# Tuning a nanobody against an archaeal VapC toxin

The target was an archaeal VapC family toxin from a type II toxin-antitoxin system.

Target sequence: MYFIDSSIFLELYLMQDKWEDCEVLFQKIADSKLTAACSDFLIYSSIIVMETRAKEIERIKKFLVMIENLGGLRIIRPGLEEWKNATKTMKEENLDFDDALVISCMKANNIRDLISFDRHFDKVKEIRRIEPRGVL

Starting nanobody, numbered sequentially rather than by an antibody scheme: QVKLEESGGGLVQAGRSLRLSCAASEHTDSPEFMGWFRQAPGKERESVAVINWDGDRTSYADSVKGRFTISRDNAKKTLYLQMNSLKPEDTAVYYCAANDLLRFGFDSWGQGTQVTVSS

Predicted complex (target, then binder):
């Protein structure tokens, strides 16, 4: 099972340089050929980025339908305990809160593999960061 | 399914230009991505250019970079391909396609318009 951060959603939806690899990845997740997890706070942060760039409700609606169509995606909702643990990870790994919360959520769910373009995770020895092409 | 209708194809001399248009009918929302694809006889269909919703991101095949320009006008619900410095190897049927990011892939296609580039 893989954990997916917001960089993957945004790469596709904003048509960034590697969007095609992300589309293939999401197609596999939609078809339940690959199982993945993300957290609700990553969906929220993705929406905030989209709203900041282009205040178009219709694009946000389509993004949410896209998420709903990901049959192999499990949405994890961290509780206050995971948030508290993230503050320890911030200190131990010298990460900002968002990155530390990803790690806390992954640990709480026994997920080691992270699909992300964010190289800040490379310093976390307990996590293996993989780009979409490495999973395809 | 959005209906897409290409126009502007034809026979043109190498080094000249053509402009393709694609009109979308019977839709209330513009697709997230639109693109131009082409298929030469005996070859597989290939991506030529892709453009996102507001036009600030574009992607081109290496063989057309610097010569072709994709653009869209969401008010007119029309996609364009400006083809400059045409070469005989650009000869193909050109297709307009749409991807609304709901089913992951271009799932709406036009009937195609023939472009023939003579030497």
């Amino acid at each position: 099972m893989y954990f997916i951060d917001s960089s993957i959603f945004l790469e596709l939806y904003l048509m960034q340089d590697k969007w095609e690899d992300c589309e293939v990845l999401f197609q596999k997740i939609a078809d339940s050929k690959l199982t993945a997890a993300c957290s609700d706070f990553l969906i929220y942060s993705s929406i905030i980025v989209m709203e900041t760039r282009a205040k178009e409700i219709e694009r946000i609606k389509k993004f949410l339908v896209m998420i709903e169509n990901l049959g192999g995606l499990r949405i994890i909702r961290p509780g206050l305990e995971e948030w508290k643990n993230a503050t320890k990870t911030m200190k131990e790994e010298n990460l900002d809160f968002d990155d530390a919360l990803v790690i806390s959520c992954m640990k709480a769910n026994n997920i080691r593999d992270l699909i992300s373009f964010d190289r800040h995770f490379d310093k976390v020895k307990e996590i293996r960061r993989i780009e979409p092409r490495g999973v395809l | 399914q959005v209906k897409l209708e290409e126009s502007g194809g034809g026979l043109v001399q190498a080094g000249r230009s053509l402009r393709l248009s694609c009109a979308a009918s019977e839709h209330t929302d513009s697709p997230e991505f639109m693109g131009w694809f082409r298929q030469a006889p005996g070859k597989e269909r290939e991506s030529v250019a892709v453009i996102n919703w507001d036009g600030d991101r574009t992607s081109y095949a290496d063989s057309v970079k610097g010569r072709f320009t994709i653009s869209r006008d969401n008010a007119k619900k029309t996609l364009y391909l400006q083809m400059n410095s045409l070469k005989p190897e650009d000869t193909a049927v050109y297709y307009c396609a749409a991807n609304d990011l709901l089913r992951f892939g271009f799932d709406s296609w036009g009937q195609g318009t023939q472009v023939t580039v003579s030497s």

Every structure and binding outcome here is a prediction, with no laboratory measurement behind it.

## CDR1 and CDR3 against the toxin's helices

The first mutant, P31E in the nanobody's CDR1 loop, left computed binding about the same. Pro31 had made no consistent contact, whereas the glutamate formed a salt bridge with the toxin's Arg59, leaned on its Glu58 and Lys62, and made a backbone hydrogen bond to that lysine. Meanwhile, the neighboring nanobody residue Glu32 lost its own bridge to Arg59 and its hold on the toxin's Tyr13. One glutamate seemed simply to take over from the other, and the starting design remained the baseline.

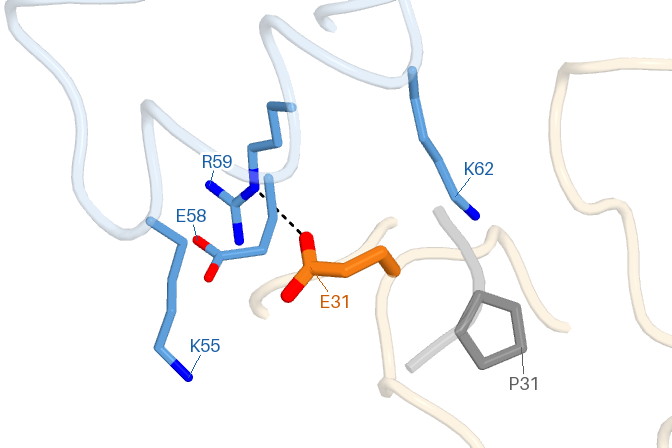
P31E near the toxin's Glu58, Arg59 and Lys62, with the old side chain in gray, the new one in orange and target residues in blue. Here and below, any dashes link polar atoms that lie close in one sampled model; a bond that most other predictions lack is treated as absent in the text.

With N99Y+L102A in CDR3, computed binding went up, and this mutant became the baseline. Tyr99 kept the hydrogen bond that Asn99 had made to the toxin's Glu23 and added packing against that residue and the toxin's Trp19. Ala102, like the leucine before it, touched the target's Val65 and bonded through its backbone to Asn69. Elsewhere, the nanobody's Glu32 traded the toxin's Tyr13 for a salt bridge with Lys62, and its Phe104 traded packing on Glu23 for a backbone hydrogen bond to the toxin's Gln27. Tyrosine's extra surface is a plausible explanation, but neither mutation was tested alone.

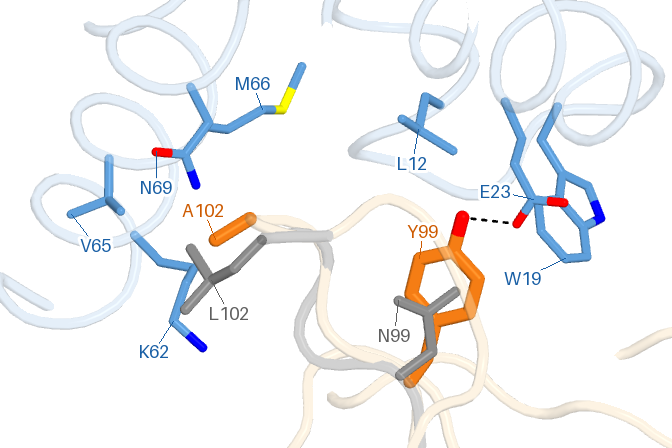
N99Y+L102A with the toxin's Trp19, Glu23, Val65 and Asn69.

G105R made no appreciable difference to computed binding and was set aside. Gly105 in CDR3 had only grazed the toxin's Glu23. Arginine could in principle pair with that acid, but it merely brushed Glu23 and nearby Gln27.

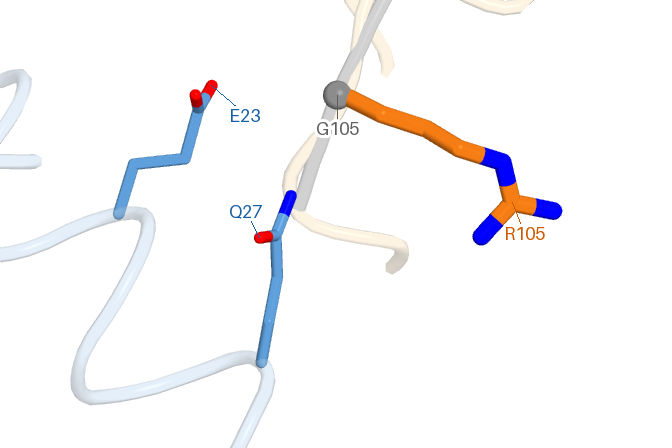
G105R beside the toxin's Glu23 and Gln27.

## Around the toxin's Met15

Computed binding also held steady with S59G, so the baseline stayed. Serine and glycine alike lay at the fringe of the toxin's Met15, suggesting that this CDR2 side chain contributed little. The nanobody's Arg57 gained a contact with the toxin's Gln16, to no evident benefit.

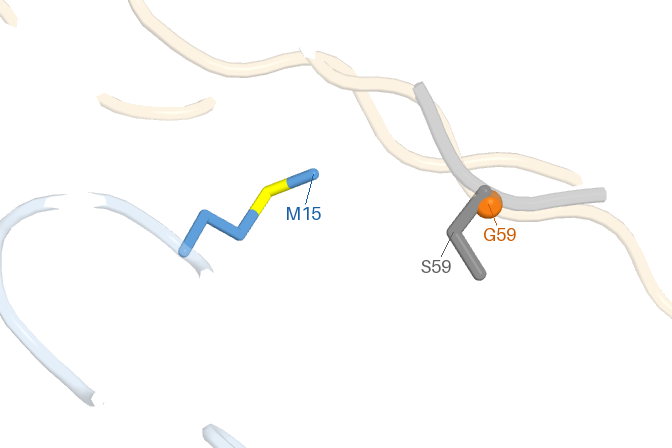
S59G next to the toxin's Met15.

F33R in CDR1 left computed binding level and was not kept. Phe33 had rested against the toxin's Leu12, Met15 and Trp19. Arginine still lay along Met15 and Trp19, and it hydrogen-bonded to the target backbone at Leu12 and Tyr13. Its hydrocarbon stem and polar tip may together have made up for the missing ring.

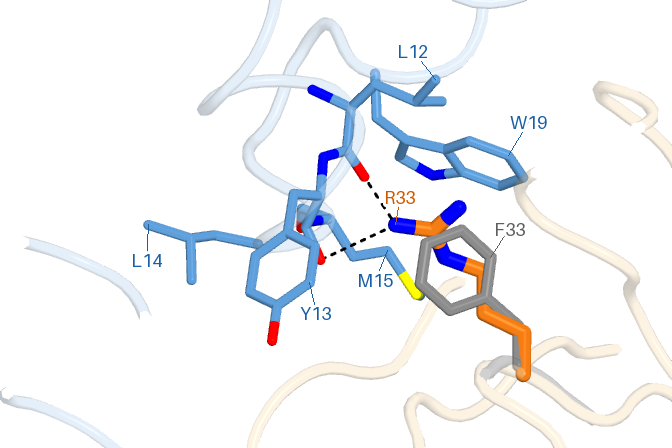
F33R among the toxin's Leu12, Tyr13, Met15 and Trp19.

After T58I in CDR2, computed binding was essentially unchanged, and threonine stayed. Both side chains only skimmed the toxin's Met15, so the more hydrophobic isoleucine apparently found nothing to bury itself against.

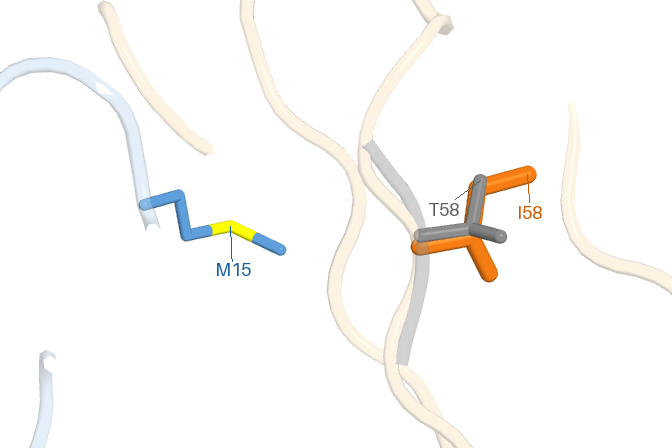
T58I near the toxin's Met15.

S59N likewise matched the baseline in computed binding and was dropped. Asparagine reached beyond the toxin's Met15 toward Trp19 and Glu20, but all these contacts were glancing. As with glycine at this position, the nanobody's Arg57 picked up the toxin's Gln16.

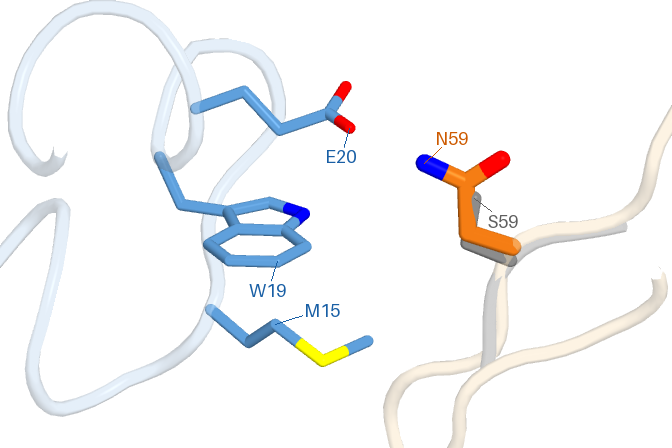
S59N with the toxin's Met15, Trp19 and Glu20.

N52Y, also in CDR2, sent computed binding sharply down and was discarded. Asn52 had sat directly against the toxin's Met15. The mutant could not be placed reliably on the target, so there were no new contacts to compare. A tyrosine ring may have been too large for the space, though that is only a guess.

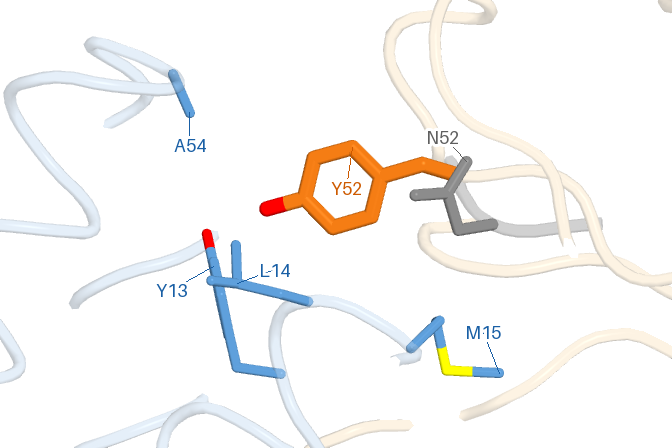
N52Y with the toxin's Tyr13, Leu14, Met15 and Ala54.

## The hydrophobic surface from Phe26 to Trp19

Computed binding went up with F104V in CDR3, which joined N99Y+L102A in the baseline. Phe104 had contacted the toxin's Leu12, Phe26, Ala30, Met66 and Leu70. Valine retained Phe26, Met66 and the backbone hydrogen bond to Gln27, and it settled against Glu23 and Gln27. The nanobody's Leu101 also reached the toxin's Phe63, and its Asp54 formed a salt bridge with the toxin's Arg53. The smaller hydrophobic side chain may have let the loop seat better, which would explain why giving up some contacts paid off.

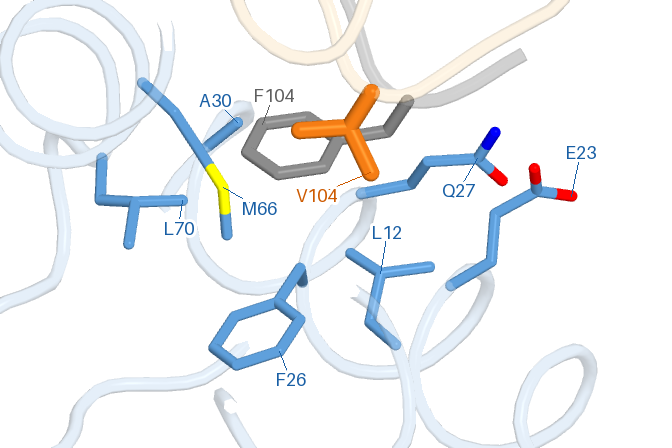
F104V among the toxin's Leu12, Glu23, Phe26, Gln27, Ala30, Met66 and Leu70.

The reverse swap in CDR2, V50F, brought computed binding down, so valine stayed. Both side chains lay against the toxin's Met15 and Trp19. With the ring present, the nanobody's Phe106 gained a contact with Trp19, but its Arg57 no longer packed against Met15, its Glu32 no longer packed against the toxin's Lys62, and its Asp100 lost a salt bridge to that lysine. The added bulk probably disturbed a fit that was already snug.

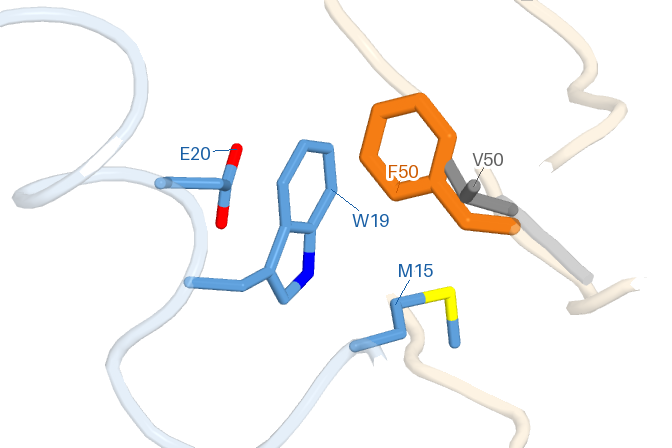
V50F beside the toxin's Met15, Trp19 and Glu20.

## Charged residues around the interface

G105K produced no real shift in computed binding and was not adopted. Lysine, like the baseline's glycine, made only passing contact with the toxin's Glu23 and Gln27, echoing the arginine result. The salt bridge from the nanobody's Asp100 to the toxin's Lys62 disappeared here too, without an apparent penalty.

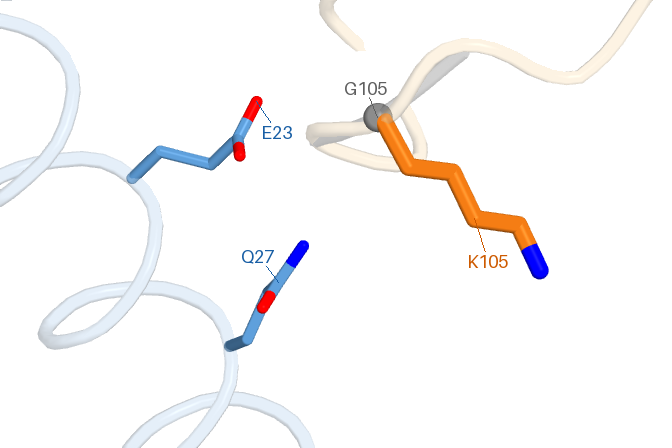
G105K near the toxin's Glu23 and Gln27.

The CDR1 pair S30F+E32Q left computed binding where it was, and neither mutation was carried forward. Position 30 hardly reached the toxin's Arg59 as either serine or phenylalanine. Glu32 had formed a salt bridge with the toxin's Lys62 and packed against it, while glutamine only brushed Arg59. Unless the mutations offset each other, that charge pair was worth little.

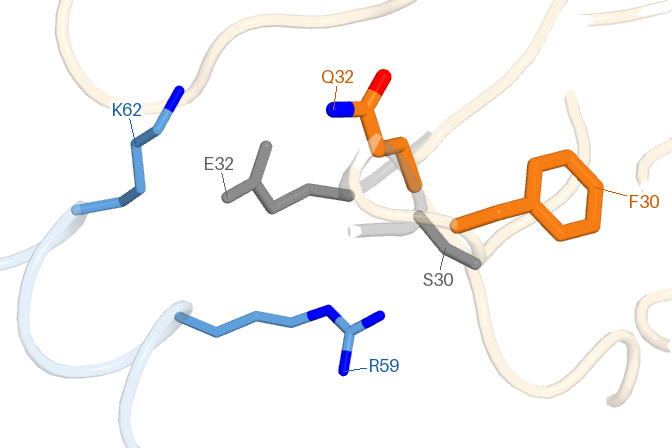
S30F+E32Q with the toxin's Arg59 and Lys62.

With R57F in CDR2, computed binding went down steeply, and the baseline kept its arginine. Arg57 had hydrogen-bonded to the backbone of the toxin's Met15, lain against Met15 and Gln16, and paired with Asp17. Phenylalanine preserved the packing and extended it to Trp19, but its ring could make neither polar interaction. Although CDR3 gained some contacts, the nanobody's Phe33 slipped off the toxin's Leu12, and its Asp54 and Asp100 lost their salt bridges. Leaving this target loop without a polar partner was a likely cost.

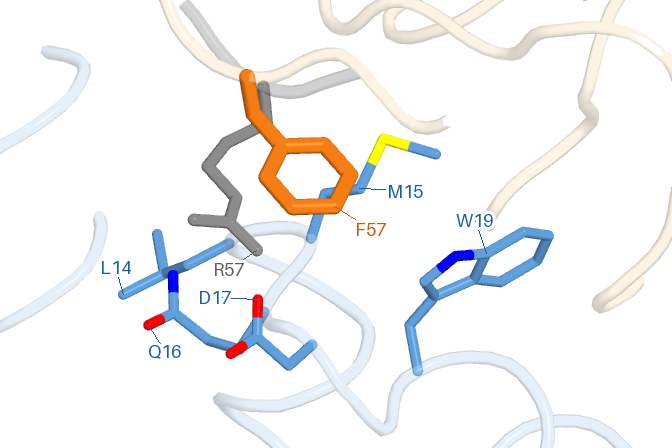
R57F against the toxin's Met15, Gln16, Asp17 and Trp19.

D100E in CDR3 had no clear effect on computed binding, and aspartate was retained. The longer glutamate gave up the salt bridge to the toxin's Lys62 and scarcely touched it. This was another sign that the bridge was dispensable, as charge pairs often are where water competes for them.

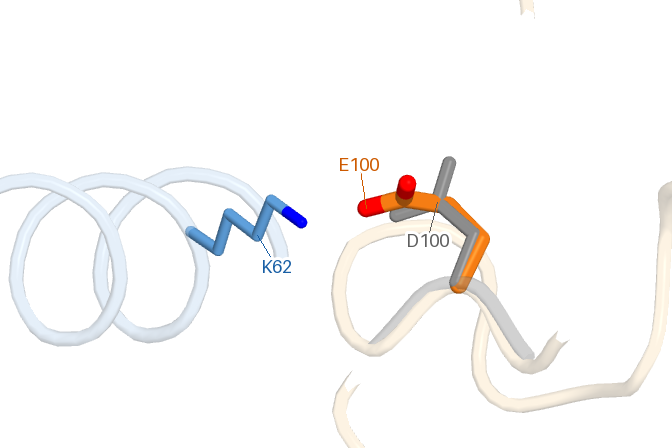
D100E next to the toxin's Lys62.

## Along the toxin's Leu12 to Asp17

F33Y took computed binding down and was rejected. Tyrosine kept phenylalanine's contacts with the toxin's Leu12, Met15 and Trp19 and even added a hydrogen bond to the Leu12 backbone, while the nanobody's Asp54 lost its bridge to the toxin's Arg53. These contacts do not clearly explain the decline. Arginine had been tolerated here on an earlier baseline, so polarity alone is an unlikely cause. Perhaps a hydroxyl on a rigid ring was harder to accommodate than a flexible chain.

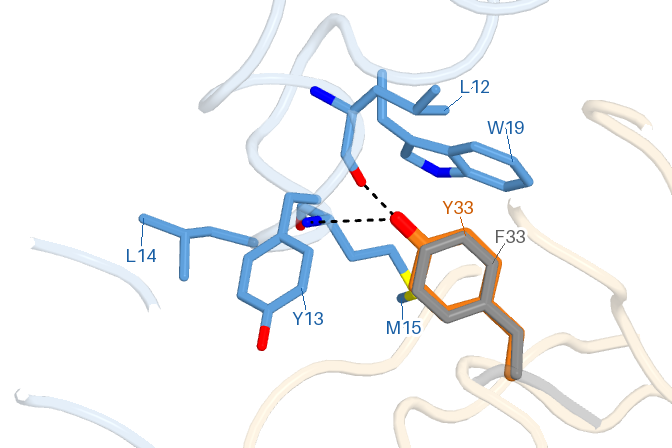
F33Y among the toxin's Leu12, Tyr13, Met15 and Trp19.

For R57N, computed binding stayed about level, and the baseline did not change. Asparagine lost arginine's salt bridge to the toxin's Asp17, but it still touched Met15 and made a hydrogen bond to the target backbone, now at Leu14. Set beside R57F, this suggested that bonding to the backbone mattered more at position 57 than positive charge.

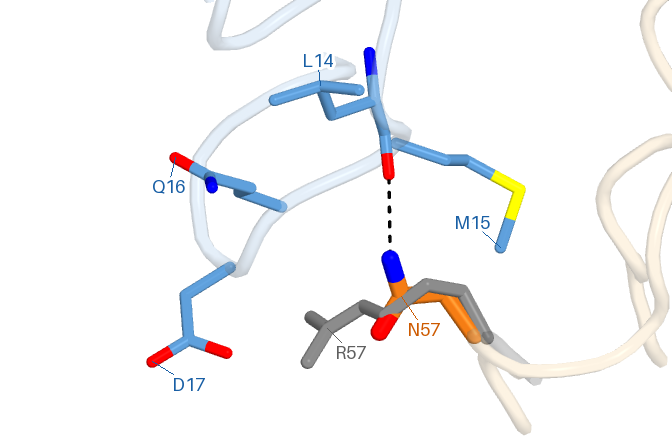
R57N with the toxin's Leu14, Met15, Gln16 and Asp17.

The CDR3 pair Y99F+L101V moved computed binding down and was not kept. Phe99 still rested on the toxin's Glu23 but lacked the hydroxyl to bond with it. Leu101 had spanned the toxin's Leu12, Tyr13, Lys62, Phe63 and Met66, whereas the shorter valine reached only Tyr13 and Met66. The nanobody's Asp100 also lost its salt bridge, and its Phe106 met the toxin's Trp19. The missing hydrogen bond, the thinner packing or both could have been responsible.

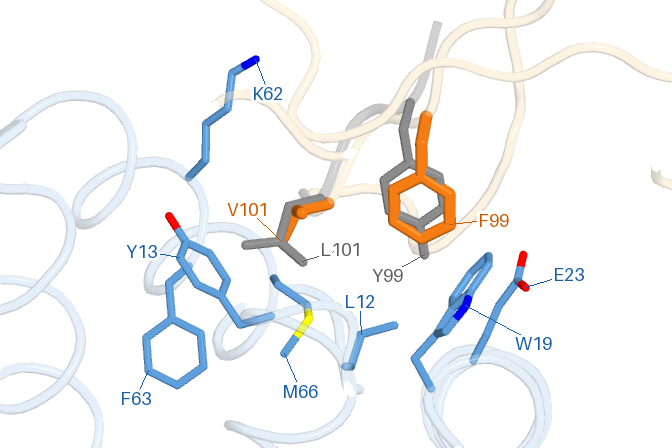
Y99F+L101V with the toxin's Leu12, Tyr13, Glu23, Lys62, Phe63 and Met66.

E32F in CDR1 pushed computed binding up and entered the baseline. In place of glutamate's salt bridge and packing with the toxin's Lys62, the ring lay against the toxin's Tyr13 and Arg59. An aromatic face suits both a tyrosine ring and the flat end of an arginine. Glutamine, tested alongside S30F, had brought no gain, so the new packing probably counted for more than removing the charge.

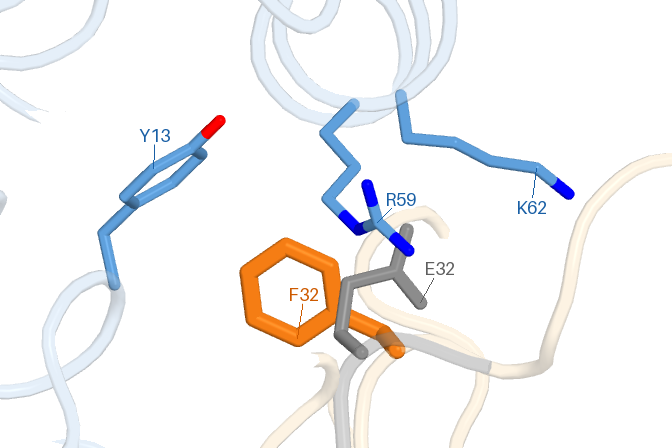
E32F beside the toxin's Tyr13, Arg59 and Lys62.

## The interface as a whole

The best design carried E32F+N99Y+L102A+F104V. Its computed binding was far above that of the starting nanobody, and its interface was predicted with confidence.

Final sequence: QVKLEESGGGLVQAGRSLRLSCAASEHTDSPFFMGWFRQAPGKERESVAVINWDGDRTSYADSVKGRFTISRDNAKKTLYLQMNSLKPEDTAVYYCAAYDLARVGFDSWGQGTQVTVSS

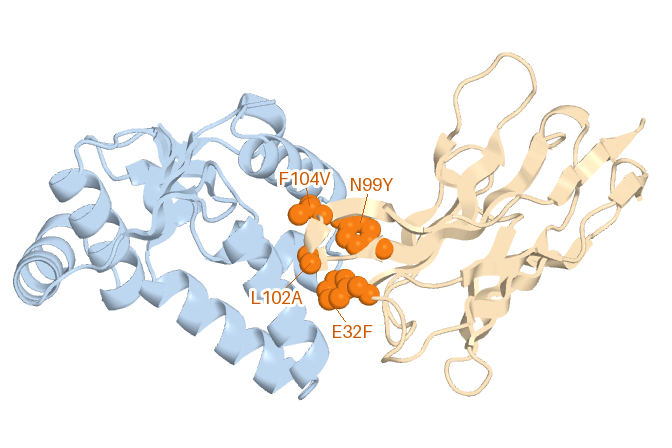
The whole final complex, with the toxin in pale blue, the nanobody in pale orange and the side chains that differ from the start as orange spheres.

The predictions favor a binder whose CDR3 fits closely against the toxin's helices. That means leucine at 101, reaching the target's Leu12, Tyr13, Phe63 and Met66, and tyrosine at 99, bonding to its Glu23, although both preferences rest on paired mutations. A compact hydrophobic residue at 104 suits the toxin's Phe26 and Met66, and alanine suffices at 102. The backbone at those positions bonds to the target's Gln27 and Asn69, respectively.

In CDR1, the predictions favor phenylalanine at 32, against the toxin's Tyr13 and Arg59, and phenylalanine or arginine at 33, over its Met15 and Trp19. In CDR2, they favor the modest size of Val50 and Asn52, with a side chain at 57 that can hydrogen-bond to the toxin's backbone.

They argue against bulky rings at binder positions 50, 52 and 57, tyrosine at 33, and trimming 99 and 101 together. They offer little reward for changing the fringe positions 58, 59 and 105, or for pursuing salt bridges to the toxin's Lys62.